Mutating a minibinder against a Brachionus autophagy-related protein

The target is an autophagy-related protein from Brachionus, possibly a single domain of it.

Target sequence: MRIEYKEKNSLEKRLRDSQELLKKYPDRVPIVLEKRKNRSWNPFHHETNGLIELKNNKFLAPKDLTVGQFFHIVRKNLNLRPDEALYFFINNKMPLLTASLGSIYREEHDQDQFLYVLYSQEETFG

Starting binder sequence: VPALAPFRFSRDDLREIARRARESLDPSGRYLVGYQSPSRSDGIPVVFALTPEEFAELEAEVR

A model of the two together, with the target as the first chain:
Amino acid sequence: MRIEYKEKNSLEKRLRDSQELLKKYPDRVPIVLEKRKNRSWNPFHHETNGLIELKNNKFLAPKDLTVGQFFHIVRKNLNLRPDEALYFFINNKMPLLTASLGSIYREEHDQDQFLYVLYSQEETFG
Amino acid sequence: VPALAPFRFSRDDLREIARRARESLDPSGRYLVGYQSPSRSDGIPVVFALTPEEFAELEAEVR
Repeated sequence: MRIEYKEKNSLEKRLRDSQELLKKYPDRVPIVLEKRKNRSWNPFHHETNGLIELKNNKFLAPKDLTVGQFFHIVRKNLNLRPDEALYFFINNKMPLLTASLGSIYREEHDQDQFLYVLYSQEETFG
Repeated sequence: VPALAPFRFSRDDLREIARRARESLDPSGRYLVGYQSPSRSDGIPVVFALTPEEFAELEAEVR
């Protein structure tokens, strides 16, 4: 799984970033939100027709916010029509919409202390 | 509003948060809003889930 923030930044830098946020905002979950990126061998796959990438890929969210509530906010930021699908992936799994971000953070945060959430219009790589 | 205080938003920020929150009532009974201050180019979007009491306090503050 490709995560651009991890590719462009050392673990030491990512830890400095996350620890600064956790110190300033101890009641928040620090999230890196990125578009799920697939390598495609199909030259007819039109990536320009996919999701736009959000310009700012970090969020601070309340611990008691549910995945479903966060999902709703992300859909609004992406300007998705009601008939357009959106899926979240955390550690290669789709999270339960009713789970709180605080509970997911405790179990699924990265070693750099960010929670990585990937979004896609496709449920699988196909 | 205590939920907003750590972020030290300007009065203009608070007005915009209130404006967005007003139209954002969730089935949980809270107002869901994501906000990034436009005056800070490297500001991080912050998500708020305001109780009715917090929302009322915010609106009073920006009147």

All structures and outcomes here are computed predictions, not laboratory measurements.

Trial 1. Mutating the binder's arginine 30 to glutamate is predicted to destabilize the complex severely. This loop arginine forms a salt bridge with the target's Asp64, whereas the mutant cannot be placed reliably. Putting a negative charge opposite Asp64 probably turns attraction into repulsion. The starting design remains the current lead.

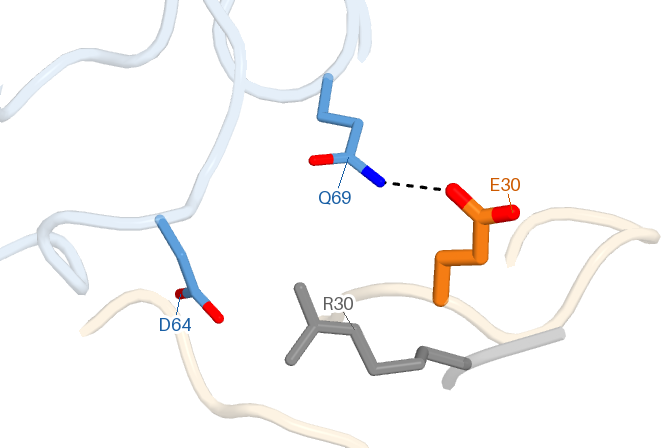
Arginine 30 to glutamate near target Asp64 and Gln69, with the old side chain gray, the new one orange and target residues blue. Each close-up shows one of several predicted models, with close polar atoms joined by dashes; the discussion ignores those that don't recur across predictions.

Trial 2. Changing valine 47 to phenylalanine makes essentially no predicted difference. Both residues, in the binder's second strand, hydrogen-bond through their backbone to target Arg28 and Leu60 and contact Ala61, Leu65, Phe70 and Ile73. The ring adds Phe59 and Val74 but loses Pro62, so this hydrophobic site seems to accept either size. Valine stays.

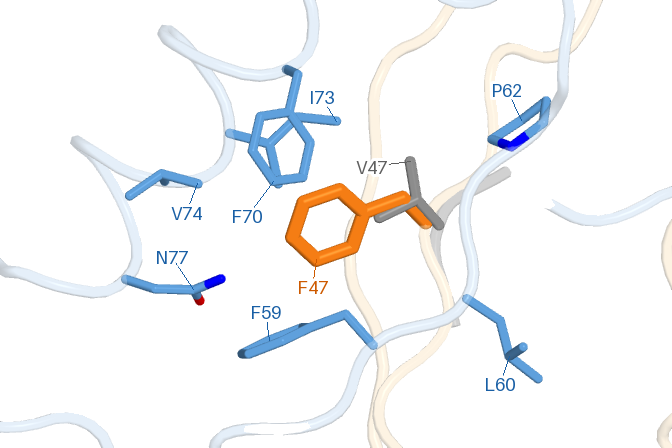
Valine 47 to phenylalanine among target residues including Phe59, Phe70, Ile73 and Val74.

Trial 3. Valine 46 to aspartate gives a far poorer predicted binder. The valine, also in the second strand, rests against target Leu60, and with aspartate no dependable binding mode emerges. A charge is probably costly beside that leucine, and aspartate is also a poor strand former.

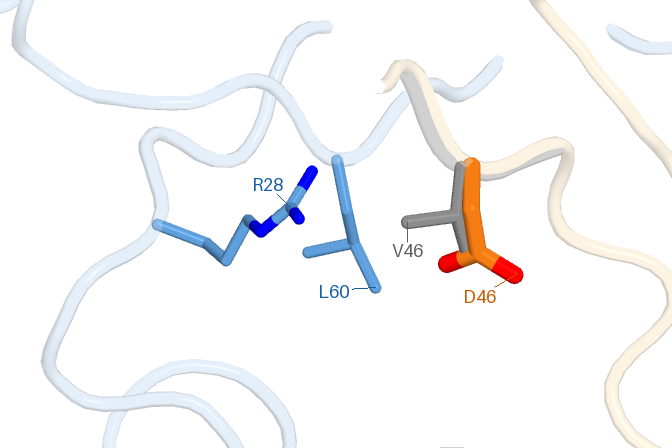
Valine 46 to aspartate beside target Arg28 and Leu60.

Trial 4. Together, proline 45 to aspartate and phenylalanine 48 to histidine are predicted to stabilize the complex. Asp45 keeps proline's contact with target Phe59 and its backbone bond to Leu60, and adds a backbone bond to Lys58. His48 only grazes target Arg28, which phenylalanine lay against. Gaining the backbone NH that proline lacks plausibly extends the strand pairing, though neither mutation is tested alone. This becomes the current lead.

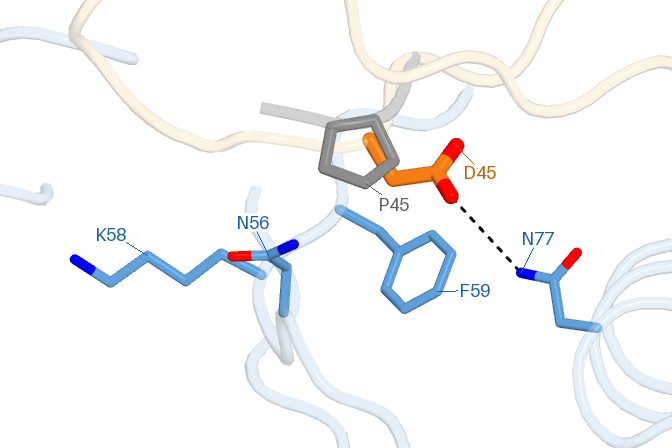
Proline 45 to aspartate near target Asn56, Lys58, Phe59 and Asn77.

Trial 5. Arginine 30 to valine is computed to be highly unfavorable. The salt bridge to target Asp64 is no longer possible, and the binder's placement becomes uncertain. Since valine is neutral, repulsion cannot explain both results at this position; losing the arginine itself seems to matter.

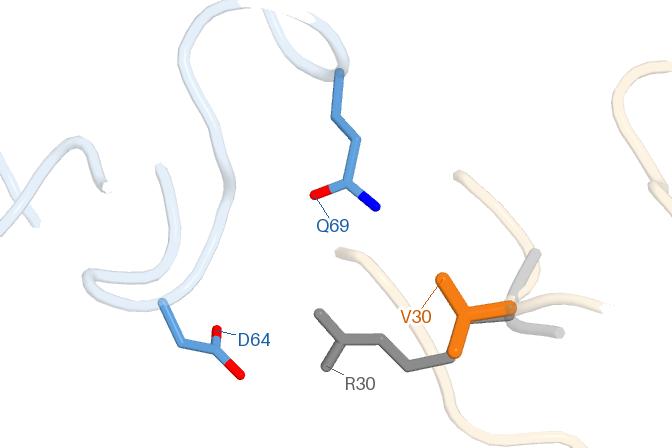
Arginine 30 to valine, overlaid on the earlier pose near target Asp64 and Gln69.

Trial 6. Combining arginine 8 to glycine with arginine 30 to valine yields a much poorer predicted binder. Arg8 sits in a loop without lasting target contacts, while Arg30 supplies the bridge to target Asp64. Again no convincing complex forms. Val30 does this by itself, so the result says little about Gly8.

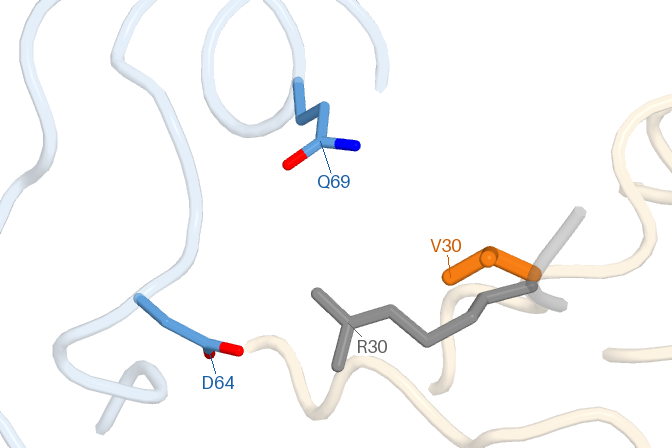
Arginine 30 to valine, superimposed on the earlier pose beside target Asp64 and Gln69.

Trial 7. With leucine 32 to valine and arginine 40 to methionine, predicted binding is about unchanged. In the first strand, Val32 keeps target Ile73 and trades Gln69 for Leu65. Met40 settles against target Leu21 and Tyr25, where the loop arginine had no consistent partner. The mutations may be individually neutral or may cancel, and neither is kept.

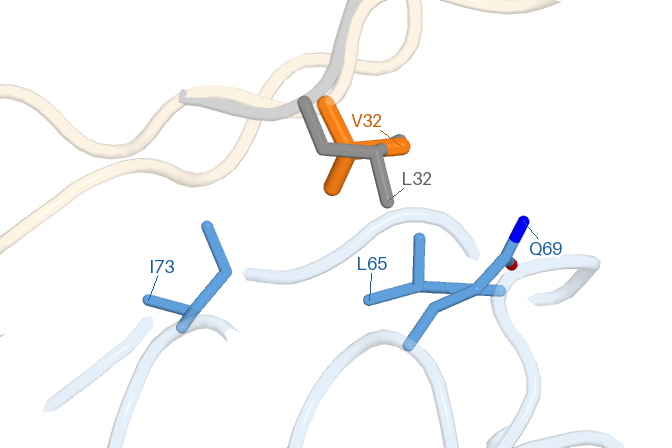
Leucine 32 to valine next to target Leu65, Gln69 and Ile73.

Trial 8. Isoleucine 44 to threonine is predicted to destabilize the complex greatly. From the loop just before the second strand, isoleucine nestles among target Leu21, Lys58, Phe59 and Leu60. The mutant has no reliable docked position, suggesting that threonine is too small and polar for this largely hydrophobic pocket.

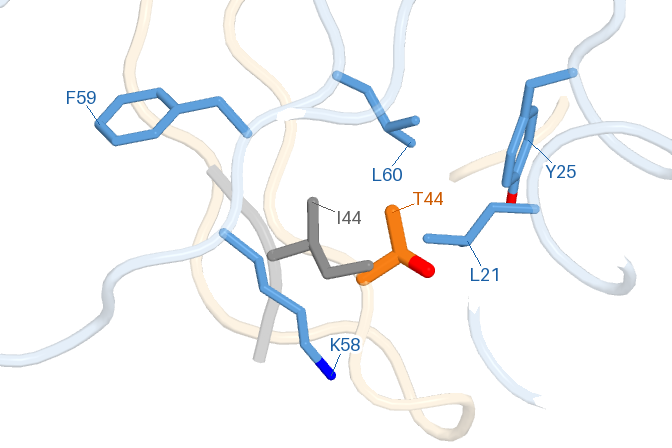
Isoleucine 44 to threonine, overlaid on the earlier pose among target Leu21, Tyr25, Lys58, Phe59 and Leu60.

Trial 9. The pairing of aspartate 26 to glycine and alanine 49 to threonine is computed to be very unfavorable. The loop loses Asp26's hydrogen bond to target Gln69, while Thr49, in the second strand, merely brushes Leu65, much as alanine did. Binder Pro6 and Phe7 also lose contact with target Tyr25 and Arg28, respectively. A new backbone bond between binder Glu23 and target Lys76 evidently does not compensate, and either mutation could be responsible.

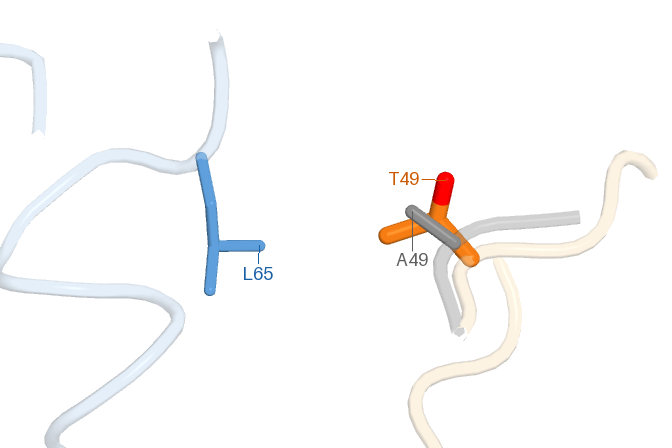
Alanine 49 to threonine beside target Leu65.

Trial 10. Aspartate 45 to proline plus valine 46 to isoleucine makes a far poorer predicted binder. Ile46 sits more snugly on target Leu60, but restoring proline removes the backbone bond to Lys58. That fits the strand-pairing explanation from trial 4, although isoleucine may contribute to the loss.

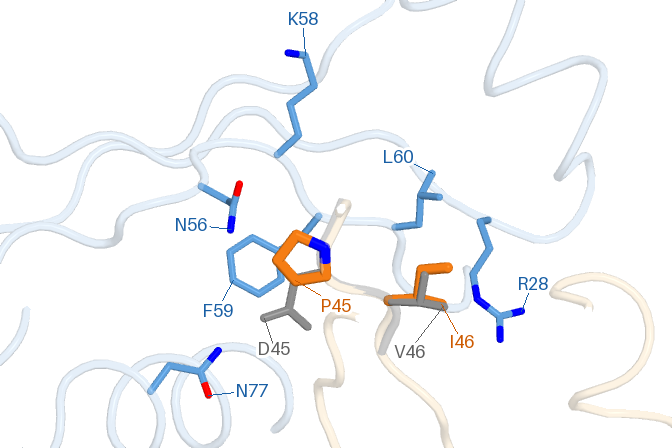
Aspartate 45 to proline and valine 46 to isoleucine, with target residues including Lys58, Phe59 and Leu60.

Trial 11. On its own, arginine 8 to glycine is predicted to stabilize the complex substantially. Neither residue makes a persistent target contact, so contacts do not explain the gain. Glycine's flexibility might help the loop position the first helix. This is the new current lead, carrying Gly8, Asp45 and His48.

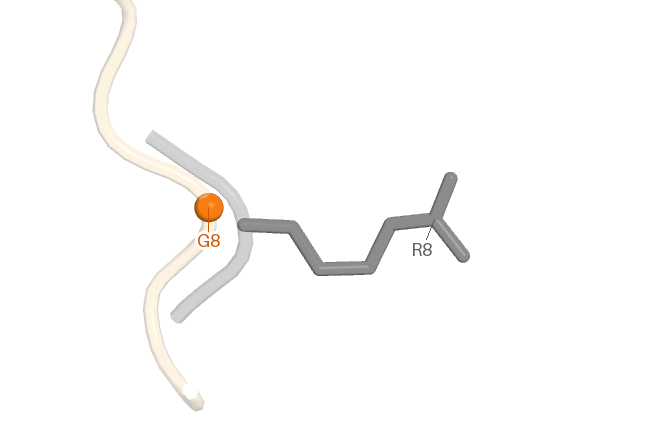
Arginine 8 to glycine, with no target residue near enough to draw.

Trial 12. Leucine 32 to alanine with alanine 49 to methionine is computed to be strongly unfavorable. Ala32 scarcely reaches target Ile73, whereas leucine covered Gln69, His72 and Ile73. The binder shifts, and Met49 takes over Val47's hydrophobic site and backbone bonds, while Val47 pairs with target Lys58. The strand appears to slip by two residues, and binder Ala3, Phe7 and Ser28 lose contacts. The two mutations' effects cannot be separated.

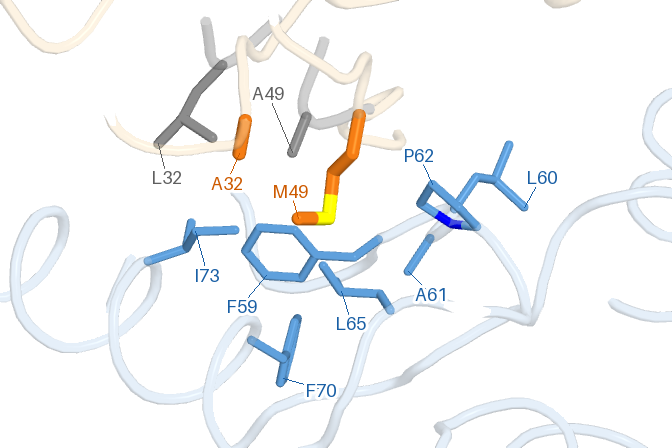
Alanine 49 to methionine and leucine 32 to alanine, with the old binder overlaid on the new pose near target Phe59, Leu65, Phe70 and Ile73.

Trial 13. Arginine 40 to glutamine produces a poorer predicted binder. In the current lead, this loop arginine forms a salt bridge with target Glu20; glutamine only skims Leu21, Lys24 and Tyr25. Binder Ser39 gains a hydrogen bond to target Tyr25, but Pro6 loses its contact there. Unlike methionine in trial 7, glutamine may offer too little hydrophobic contact to stand in for arginine.

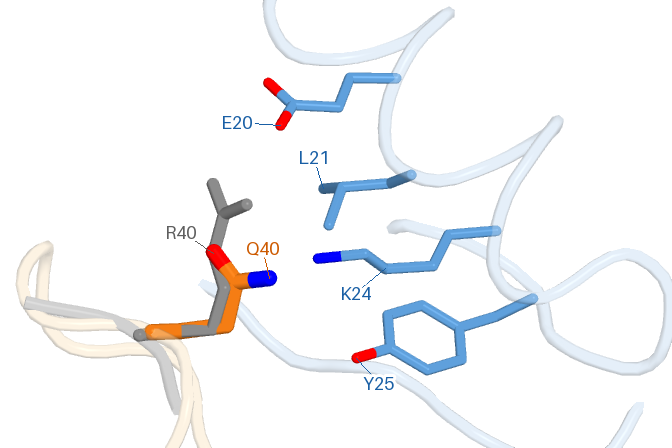
Arginine 40 to glutamine near target Glu20, Leu21, Lys24 and Tyr25.

Trial 14. Replacing proline 6 with phenylalanine is predicted to destabilize the complex. Both residues lean on target Tyr25 from the first helix, so the larger ring finds no new partner. Meanwhile binder Ala3 loses its backbone bond to target Arg28, hinting that the extra bulk nudges the helix.

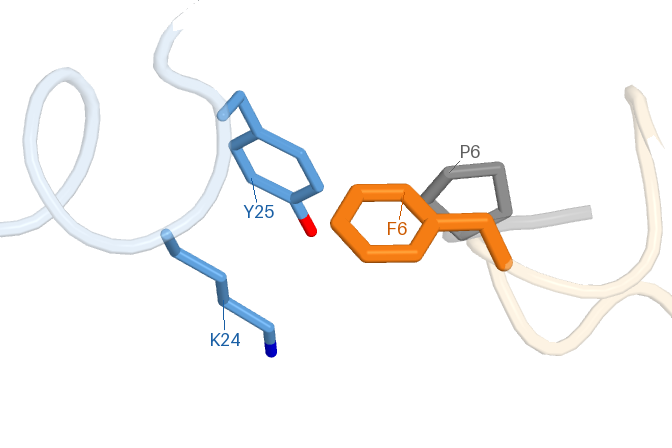
Proline 6 to phenylalanine beside target Lys24 and Tyr25.

Trial 15. For valine 47 to tryptophan, the computed effect is highly unfavorable. The backbone bonds survive, as do contacts with target Phe59, Ala61 and Ile73, but Phe70 is lost. Binder Pro6, Leu32 and His48 each lose a contact too. Given that phenylalanine was tolerated in the starting design, tryptophan probably exceeds the room available.

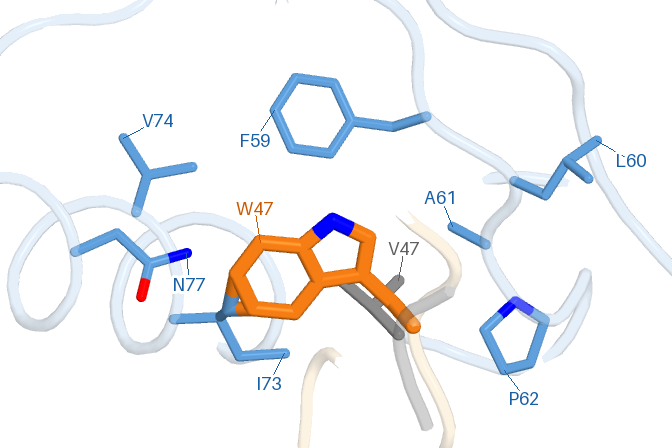
Valine 47 to tryptophan among target residues including Phe59, Ala61, Ile73 and Val74.

Trial 16. Alanine 3 to proline results in a much poorer predicted binder. In the first helix, alanine's backbone hydrogen-bonds to target Arg28, and with proline the complex cannot be modelled with confidence. The rigid ring may disturb the geometry that this bond requires.

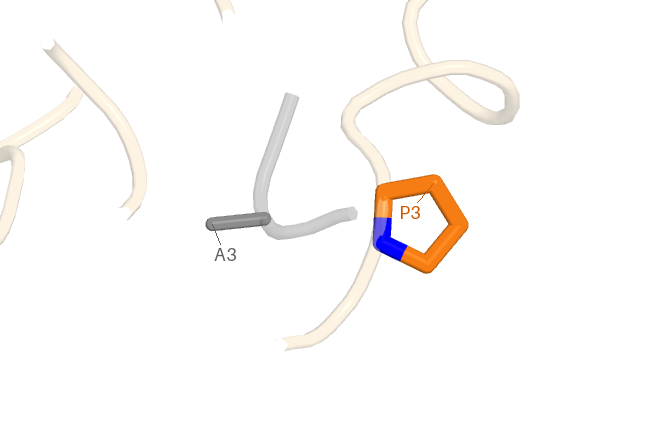
Alanine 3 to proline, overlaid on the earlier pose, with no target residue within drawing range.

Trial 17. Glutamine 36 to arginine is computed to be unfavorable. From the first strand, arginine hydrogen-bonds to target Asn56, which glutamine hardly reached. However, binder Ala3, Leu32 and Val47 lose contacts with target Arg28, His72 and Phe59, respectively. One added polar bond apparently does not offset these scattered losses.

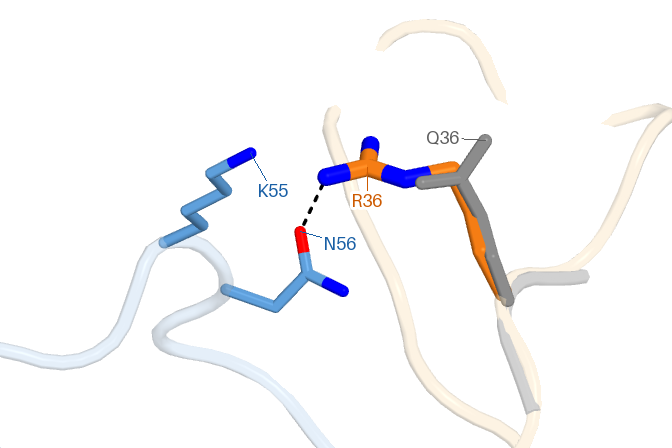
Glutamine 36 to arginine near target Lys55 and Asn56.

Trial 18. Glutamate 23 to tyrosine together with glycine 43 to aspartate is predicted to destabilize the complex sharply. Glu23, in the second helix, lightly touches target Lys76, and the loop residue Gly43 grazes Asn56, Asn57 and Lys58. The mutant finds no clear position on the target. Such faint contacts explain little; the loop may need glycine to place Ile44, but tyrosine could also be the cause.

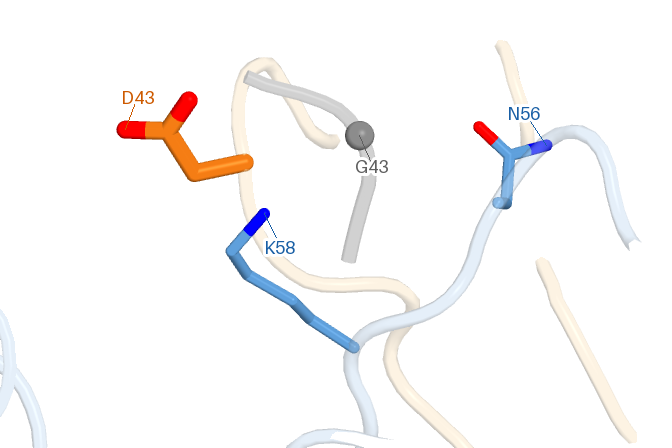
Glycine 43 to aspartate next to target Asn56 and Lys58.

Trial 19. Swapping alanine 3 for lysine gives a far poorer predicted binder. The backbone bond to target Arg28 fades to a marginal contact, and binder Pro6 and His48 come away from target Tyr25 and Pro62. Charge repulsion from Arg28 may contribute, though the proline result suggests a broader need for an undisturbed backbone here.

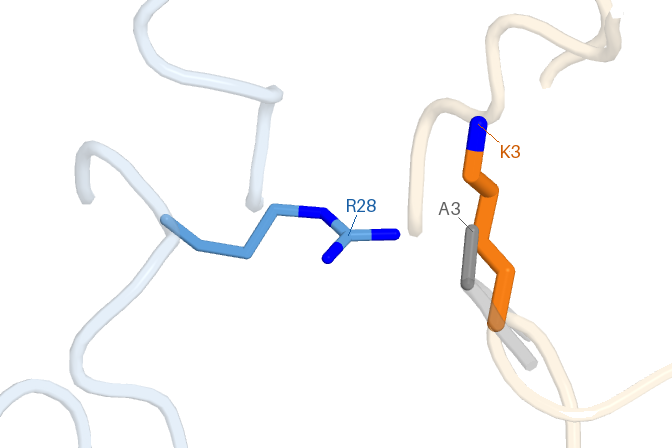
Alanine 3 to lysine beside target Arg28.

The best design overall comes from trial 11 and carries arginine 8 to glycine, proline 45 to aspartate and phenylalanine 48 to histidine. It is a far better predicted binder than the starting design, with a confidently modelled interface.

Final binder sequence: VPALAPFGFSRDDLREIARRARESLDPSGRYLVGYQSPSRSDGIDVVHALTPEEFAELEAEVR

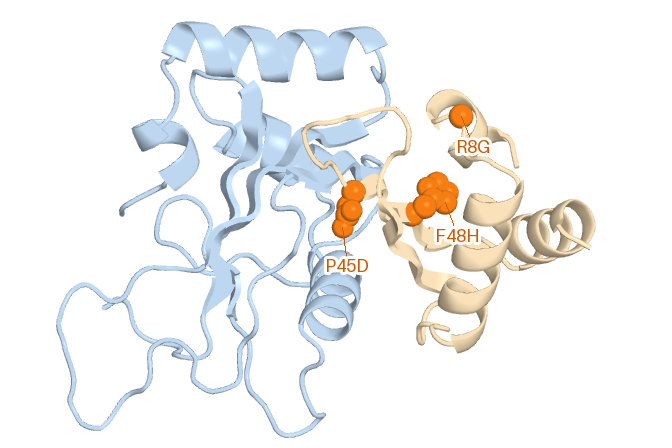
The whole final complex, with the target pale blue, the binder pale orange and side chains that differ from the start as orange spheres.

The predictions favor a binder strand that pairs with the backbone of target Lys58 and Leu60, flanked by hydrophobic anchors. Binder position 44 suits isoleucine against target Leu21 and Leu60, while position 47 takes valine or phenylalanine against Phe70 and Ile73. Between them, they favor aspartate over proline at 45 and nonpolar valine at 46. Binder Leu32 adds cover over target Ile73.

Around this core, the favored design sets Ala3, Pro6, Phe7 and His48 against target Tyr25 and Arg28, bonds Ser28 to target Gln69 and pairs Arg40 with target Glu20. Glycine is preferred at binder position 8, despite making no steady contact. Arg30 is also worth keeping: both replacements fare badly, although its bridge to target Asp64 is not among the final design's main contacts. The predictions argue against threonine at 44, aspartate at 46, tryptophan at 47, proline or lysine at 3, and added contacts that cost existing ones.